The target was a DUF2513 domain-containing protein from Companilactobacillus.

Target sequence: MNDFDMYKMILEIIADKNPKDLQALLDESQHYQFVKNYIASDEPNSFLIQNIQDMTLNMINDGLISAVVSPLKYVTLIKFNGLTVLGFQYLKKLKEQDTRQTIEKILNQEGHVVSSKNLTEILSKLIF

Starting binder sequence: NNGERYKVFVEILATPDDPFGLILIVEVPSKEKAERLRAFVEKVKAYDDQDDAWEAILEFLEEL

The predicted pose of the binder on its target:
Amino acid sequence: MNDFDMYKMILEIIADKNPKDLQALLDESQHYQFVKNYIASDEPNSFLIQNIQDMTLNMINDGLISAVVSPLKYVTLIKFNGLTVLGFQYLKKLKEQDTRQTIEKILNQEGHVVSSKNLTEILSKLIF
Amino acid sequence: NNGERYKVFVEILATPDDPFGLILIVEVPSKEKAERLRAFVEKVKAYDDQDDAWEAILEFLEEL
């Protein structure tokens, strides 16, 4: 499972499907081949679901996703408003043919892993 | 321990067309609360409506 695929998927779903909440985002994620491959594996779905939630919250905090985050007793509820202007700019860059290769090359040269933080920082530099 | 968190992943009412079913990620401060939640979730598996199950779990958490 690759953090790049998950990062791009989250932005695509929010932009294209307008999910109301995390449950709806997760429902739409099941159409993606890498998610189907994960579900078919022996790995627990809870790991995938937690990673999607954590990355979504990071994207909200980074200003890519507009959402209301409600910290209830024992749960965090997320209600999406949609992508911000910055979120659409990031998604547009991610859809460009060479962006994946460019990002992976940069991360490999710097000895960094593919992570939400590293992706956000690199995309900012590629766009601005 | 007061800083400990126990995660309970609720994944119930899955169908062939909805392989995740109802998803809820819960963090509780003790193993005992996690066990009580898991026992309640087993009862909620008998529900036939995801919205009813969702509301029942949230209401249970308010009292947990």

All structures and effects on binding below were computed by a structure prediction model and should be read as plausible estimates, not measurements.

## Round 1

Changing binder isoleucine 12 to valine, phenylalanine 20 to leucine and aspartate 51 to glutamate left predicted affinity about the same, and the starting design remained the current lead. Like the phenylalanine, Leu20 reached from its loop to target Gln30, Ile39, Asn45 and Ile49, although it missed Leu26. This partly hydrophobic patch apparently did not require an aromatic ring. Binder positions 12 and 51 made no lasting target contact.

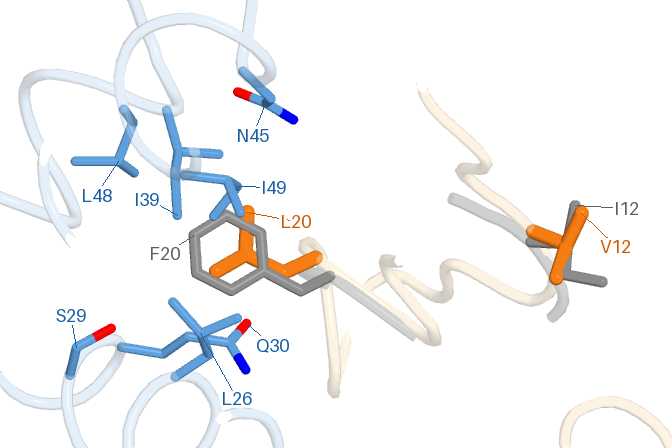
Binder phenylalanine 20 to leucine and isoleucine 12 to valine, with old side chains gray, new ones orange and target residues, including Gln30, Ile39 and Ile49, blue. Only one of the repeated predictions is pictured each time, with dashes for its possible hydrogen bonds; the text goes by what most predictions agree on, which may be fewer bonds.

## Round 2

Substituting binder phenylalanine 9 to glutamine, phenylalanine 20 to tyrosine and lysine 33 to asparagine was expected to hurt greatly. The variant could not be placed reliably on the target. Both phenylalanines had rested against the target, so making them more polar may have weakened packing, but neither substitution was isolated.

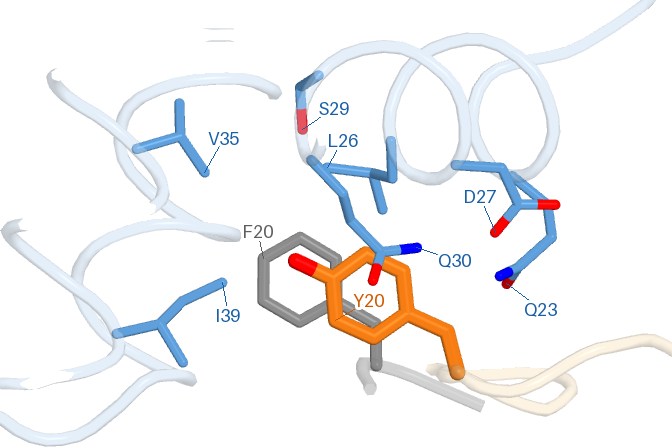
Binder phenylalanine 20 to tyrosine, with target residues including Leu26, Gln30 and Ile39.

## Round 3

With binder glutamate 11 changed to alanine, aspartate 18 to asparagine and tryptophan 54 to tyrosine, predicted affinity was much higher, and the variant became the current lead. In the binder loop, Asp18 had lain near the equally negative target Asp27. Neutral Asn18 removed that pairing while keeping the hydrogen bond to target Gln30, a plausible but unproven source of the gain. Binder position 11 lost its hydrogen bond to target Asn45, and position 54 now only grazed target Leu77.

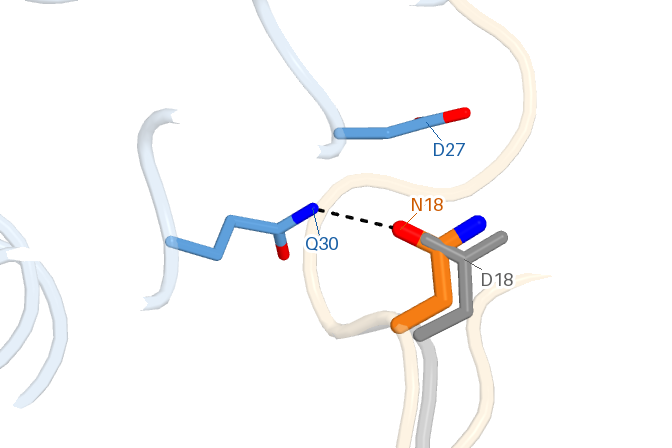
Binder aspartate 18 to asparagine, with target Asp27 and Gln30.

## Round 4

The predicted effect of binder phenylalanine 9 to alanine alone was strongly negative. The ring, on the first strand, had lain against target Ser46 and Ile49, and without it no dependable binding mode emerged. A methyl group was probably too small to cover this stretch of target helix.

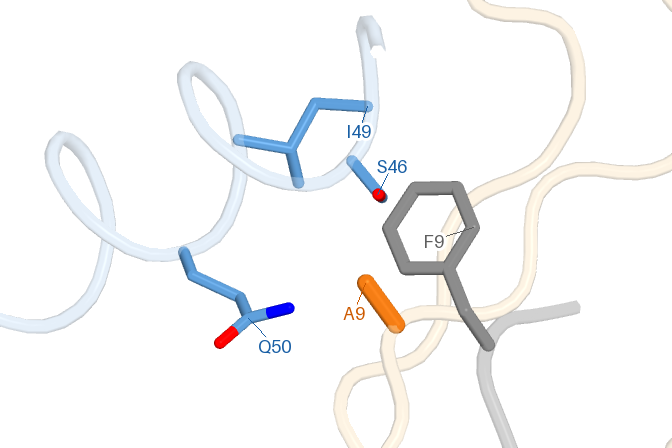
Binder phenylalanine 9 to alanine, with target Ser46, Ile49 and Gln50.

## Round 5

A binder combining proline 19 to leucine, leucine 24 to isoleucine and leucine 64 to glutamine greatly underperformed the current lead in silico. Its placement was uncertain. Binder Pro19 had touched target Ile39, and binder Leu64 target Tyr74, so a looser loop or a weaker hydrophobic contact could have contributed.

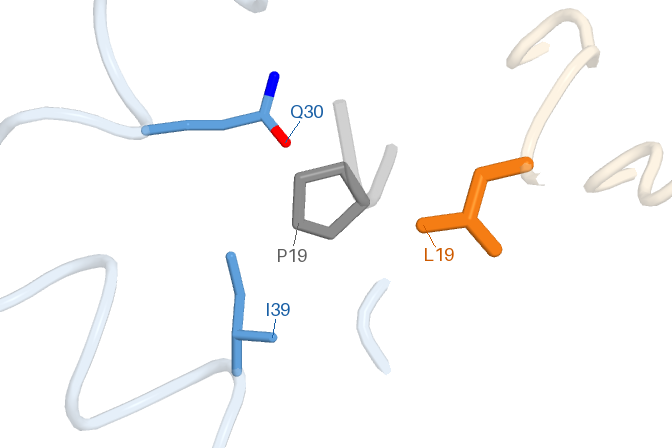
Binder proline 19 to leucine, superimposed on the earlier design's pose, with target Gln30 and Ile39.

## Round 6

Predicted affinity was much lower after changing binder phenylalanine 9 to histidine, phenylalanine 40 to tyrosine and tyrosine 54 to methionine. Binder His9 hydrogen-bonded to the backbone of target Ser46 and met Gln50, but no longer reached Ile49. Binder Met54 lost the marginal contact with target Leu77, while position 40 remained outside the interface. The contacts did not reveal which substitution mattered.

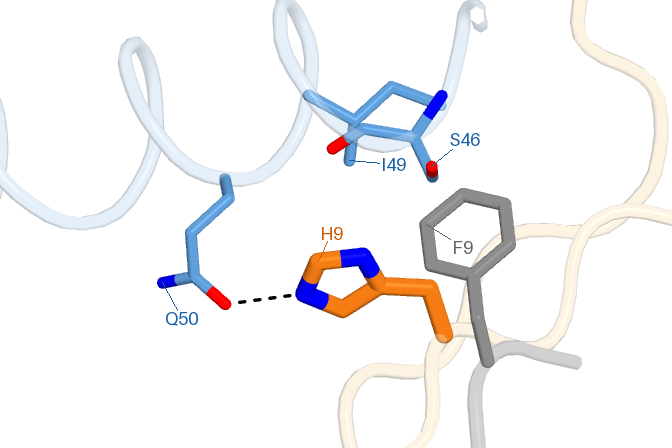
Binder phenylalanine 9 to histidine, with target Ser46, Ile49 and Gln50.

## Round 7

The single substitution of binder glutamine 50 to arginine was expected to help and was carried forward. The glutamine, on the second helix, had only brushed target Gln23. Arginine settled against that residue and formed a salt bridge with target Asp27, which also gained a hydrogen bond from binder Asn18. A long, positive side chain thus appeared to suit this acidic spot.

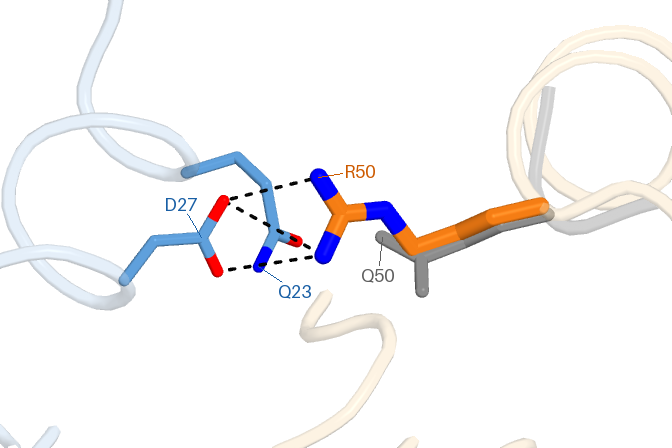
Binder glutamine 50 to arginine, with target Gln23 and Asp27.

## Round 8

Together, binder phenylalanine 9 to histidine, phenylalanine 20 to leucine and isoleucine 23 to glutamine had a roughly neutral predicted effect and were not kept. Binder His9 still met target Ser46, Leu20 occupied much of the old phenylalanine's site, and Gln23 retained the isoleucine's contacts with target Gln23, Leu26 and Ile49. Histidine was therefore tolerable in this setting, suggesting that it did not by itself explain round 6.

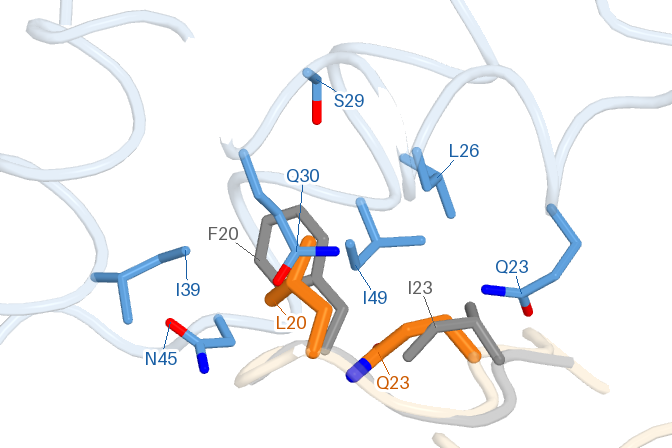
Binder phenylalanine 20 to leucine and isoleucine 23 to glutamine, with target residues including Gln23, Leu26 and Ile49.

## Round 9

Changing binder asparagine 18 to threonine, proline 19 to threonine and proline 29 to tyrosine lowered predicted affinity sharply. No trustworthy complex was obtained. The original residues had engaged target Asp27, Ile39 and Tyr74, respectively. Disturbing those contacts, or removing prolines that restrained the loops, may have been responsible.

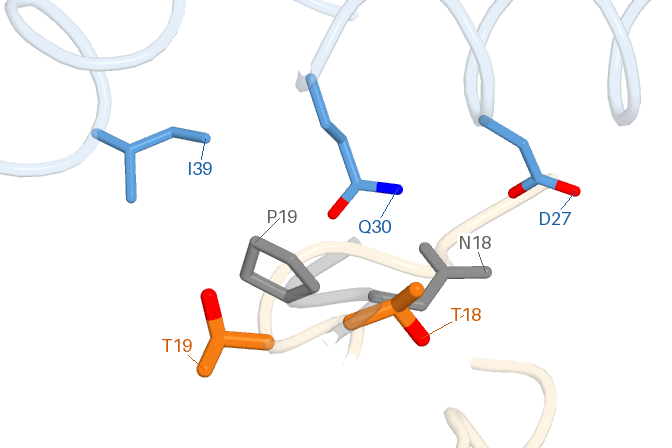
Binder proline 19 to threonine and asparagine 18 to threonine, with target Asp27, Gln30 and Ile39.

## Round 10

On its own, binder leucine 22 to glutamine was expected to hurt severely. The leucine, on the second strand, had scarcely reached target Gln23, whereas the glutamine lay against it and formed a hydrogen bond. Meanwhile, binder Arg50 lost its packing against the same residue. The new bond may have come at the expense of a better arrangement, although the contacts hardly explained so large a drop.

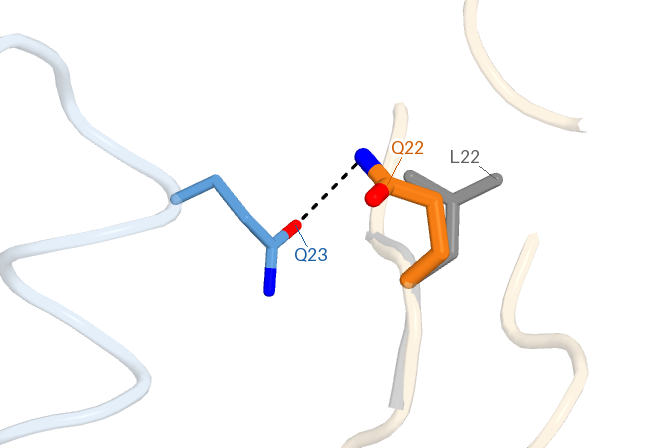
Binder leucine 22 to glutamine, with target Gln23.

## Round 11

Binder phenylalanine 20 to valine gave a much lower predicted affinity. The ring had spanned target Leu26, Val35, Ile39, Asn45 and Ile49, whereas valine engaged only Gln30. Since leucine had been tolerated, hydrophobicity alone seemed insufficient: the short, beta-branched valine probably could not reach into the patch.

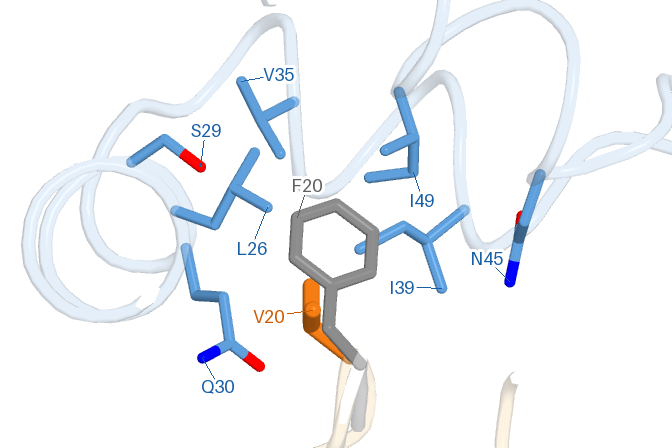
Binder phenylalanine 20 to valine, with target residues including Leu26, Val35, Ile39 and Ile49.

## Round 12

The combination of binder proline 19 to leucine, phenylalanine 20 to methionine and leucine 61 to glutamate underperformed by a wide margin in silico. Binder Leu19 lost the proline's contact with target Ile39, and Met20 retained only target Ile39 and Ile49. Binder Glu61 gained hydrogen bonds to the backbone of target Lys73 and Tyr74, but placed a charge where leucine had met the tyrosine. Thinner packing and the cost of stripping water from a carboxylate were both possible causes.

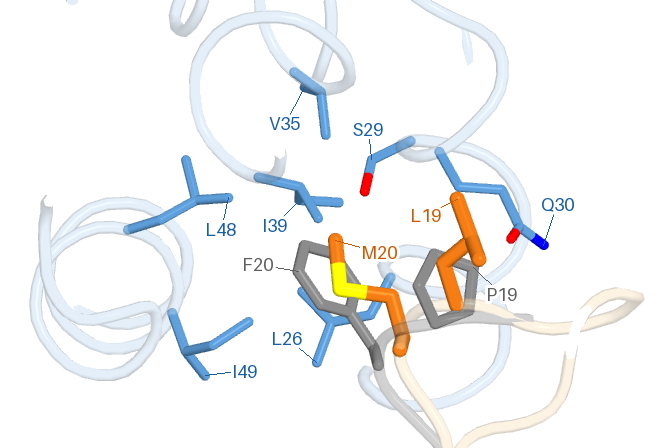
Binder phenylalanine 20 to methionine and proline 19 to leucine, with target residues including Gln30, Ile39 and Ile49.

## Round 13

For binder valine 26 to tryptophan, arginine 50 to asparagine and leucine 61 to phenylalanine, the predicted effect was strongly negative. The binding geometry was left unresolved. Binder Val26 and Leu61 had both adjoined target Tyr74, where bulky rings may have caused crowding, and asparagine could not reproduce the salt bridge to target Asp27.

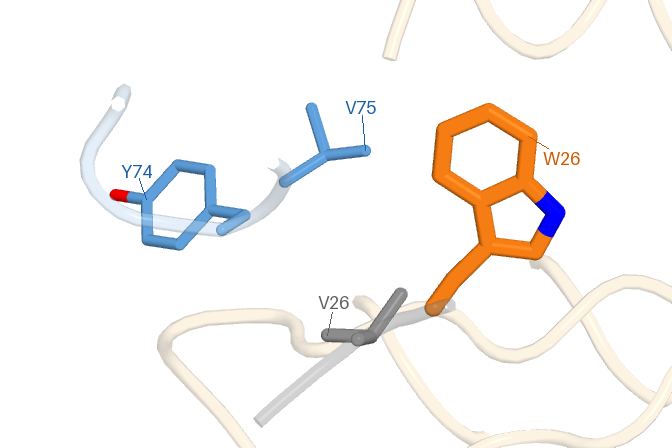
Binder valine 26 to tryptophan, with target Tyr74 and Val75.

## Round 14

A binder carrying alanine 11 to glutamate, phenylalanine 20 to leucine and tyrosine 54 to arginine outperformed the current lead in silico and replaced it. The restored binder Glu11 leaned on target Ile49, as Ile25 now did too, and binder Phe9 extended to target Gln50. Binder Leu20 gave up target Leu26 and Val35 but added packing and a backbone hydrogen bond to Gln30. Binder Arg54 only skimmed target Asp21 and Leu77.

Closer seating of the strands may have helped, though no single substitution could be credited. The return of glutamate also suggested that its removal had not driven the gain in round 3.

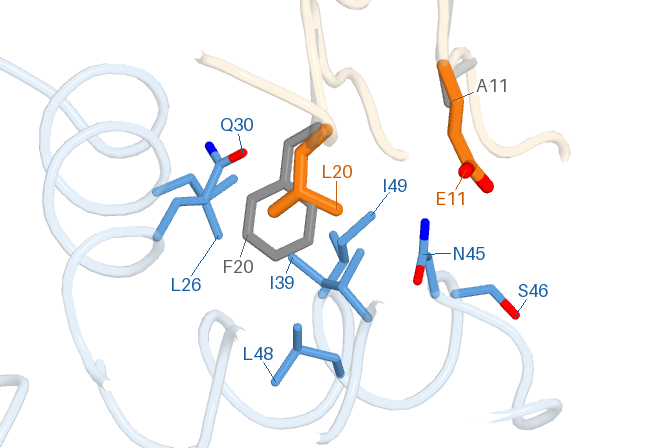
Binder phenylalanine 20 to leucine and alanine 11 to glutamate, with target residues including Gln30, Asn45 and Ile49.

## Round 15

Predicted affinity was lower with binder lysine 7 changed to glutamate, valine 26 to phenylalanine and valine 28 to methionine. Binder Glu7 lost the lysine's hydrogen bond to target Gln50. Binder Phe26 and Met28 stayed against target Tyr74, but binder Leu64 no longer touched it, and binder Ile25 parted from target Gln53. Either the missing bond or the extra bulk could have worsened the fit.

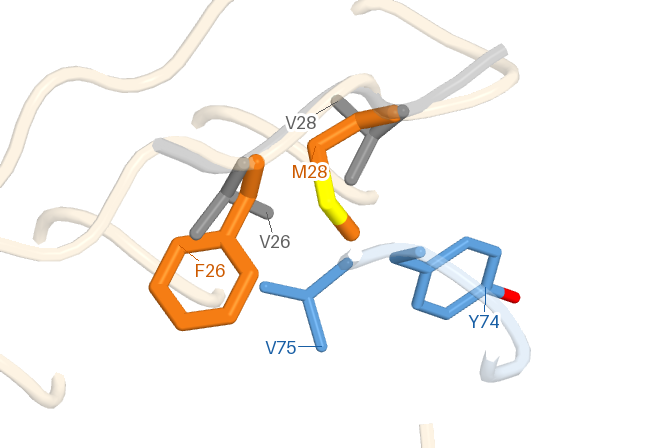
Binder valine 26 to phenylalanine and valine 28 to methionine, with target Tyr74 and Val75.

## Round 16

Binder isoleucine 25 to leucine was expected to make little difference and was not adopted. Both isomers contacted target Ile49, Gln50 and Gln53. Nearby, binder Lys7 and Phe9 lost their hold on target Gln50, while binder Phe9 and Glu11 gained contact with target Asn45, shifts that may have offset one another.

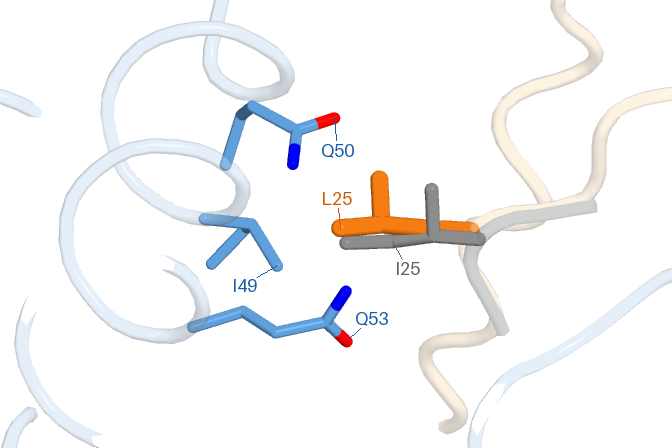
Binder isoleucine 25 to leucine, with target Ile49, Gln50 and Gln53.

## Final design

The best design came from round 14, with a confidently modelled interface and a predicted affinity much higher than that of the start. Its net substitutions were aspartate 18 to asparagine, phenylalanine 20 to leucine, glutamine 50 to arginine and tryptophan 54 to arginine.

Final binder sequence: NNGERYKVFVEILATPDNPLGLILIVEVPSKEKAERLRAFVEKVKAYDDRDDAREAILEFLEEL

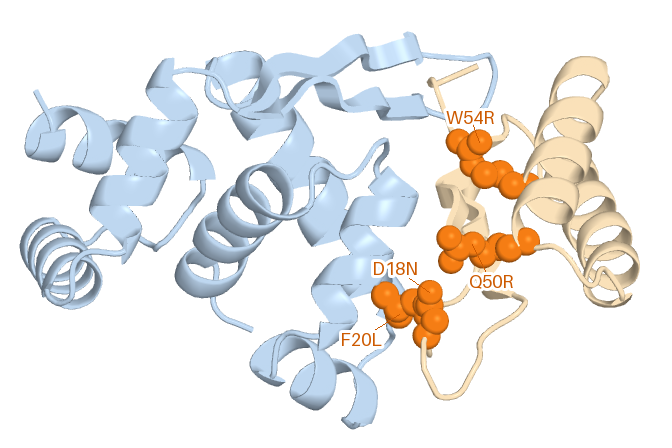
The final complex, with the target pale blue, the binder pale orange and side chains that differ from the start as orange spheres.

## What the predictions favored

Near target Asp27, the predictions favored a neutral hydrogen-bonding residue at binder position 18 and arginine at 50, the only improvement isolated by a single substitution. The patch around target Ile39 and Ile49 called for a hydrophobic side chain with enough reach at binder position 20, such as leucine or phenylalanine. Along the target helix from Ser46 to Gln53, they favored a ring at binder position 9, most consistently phenylalanine, and accepted isoleucine or leucine at 25. Target Tyr74 was held by nonpolar binder residues Val26, Val28, Pro29, Leu61 and Leu64, together with a backbone hydrogen bond from Glu27.

The clearest things to avoid in the binder were alanine at 9, valine at 20 and glutamine at 22. Less certainly, because the substitutions came in groups, the predictions disfavored a negative charge facing target Asp27, replacement of the binder's loop prolines at 19 and 29, and added bulk or charge around target Tyr74.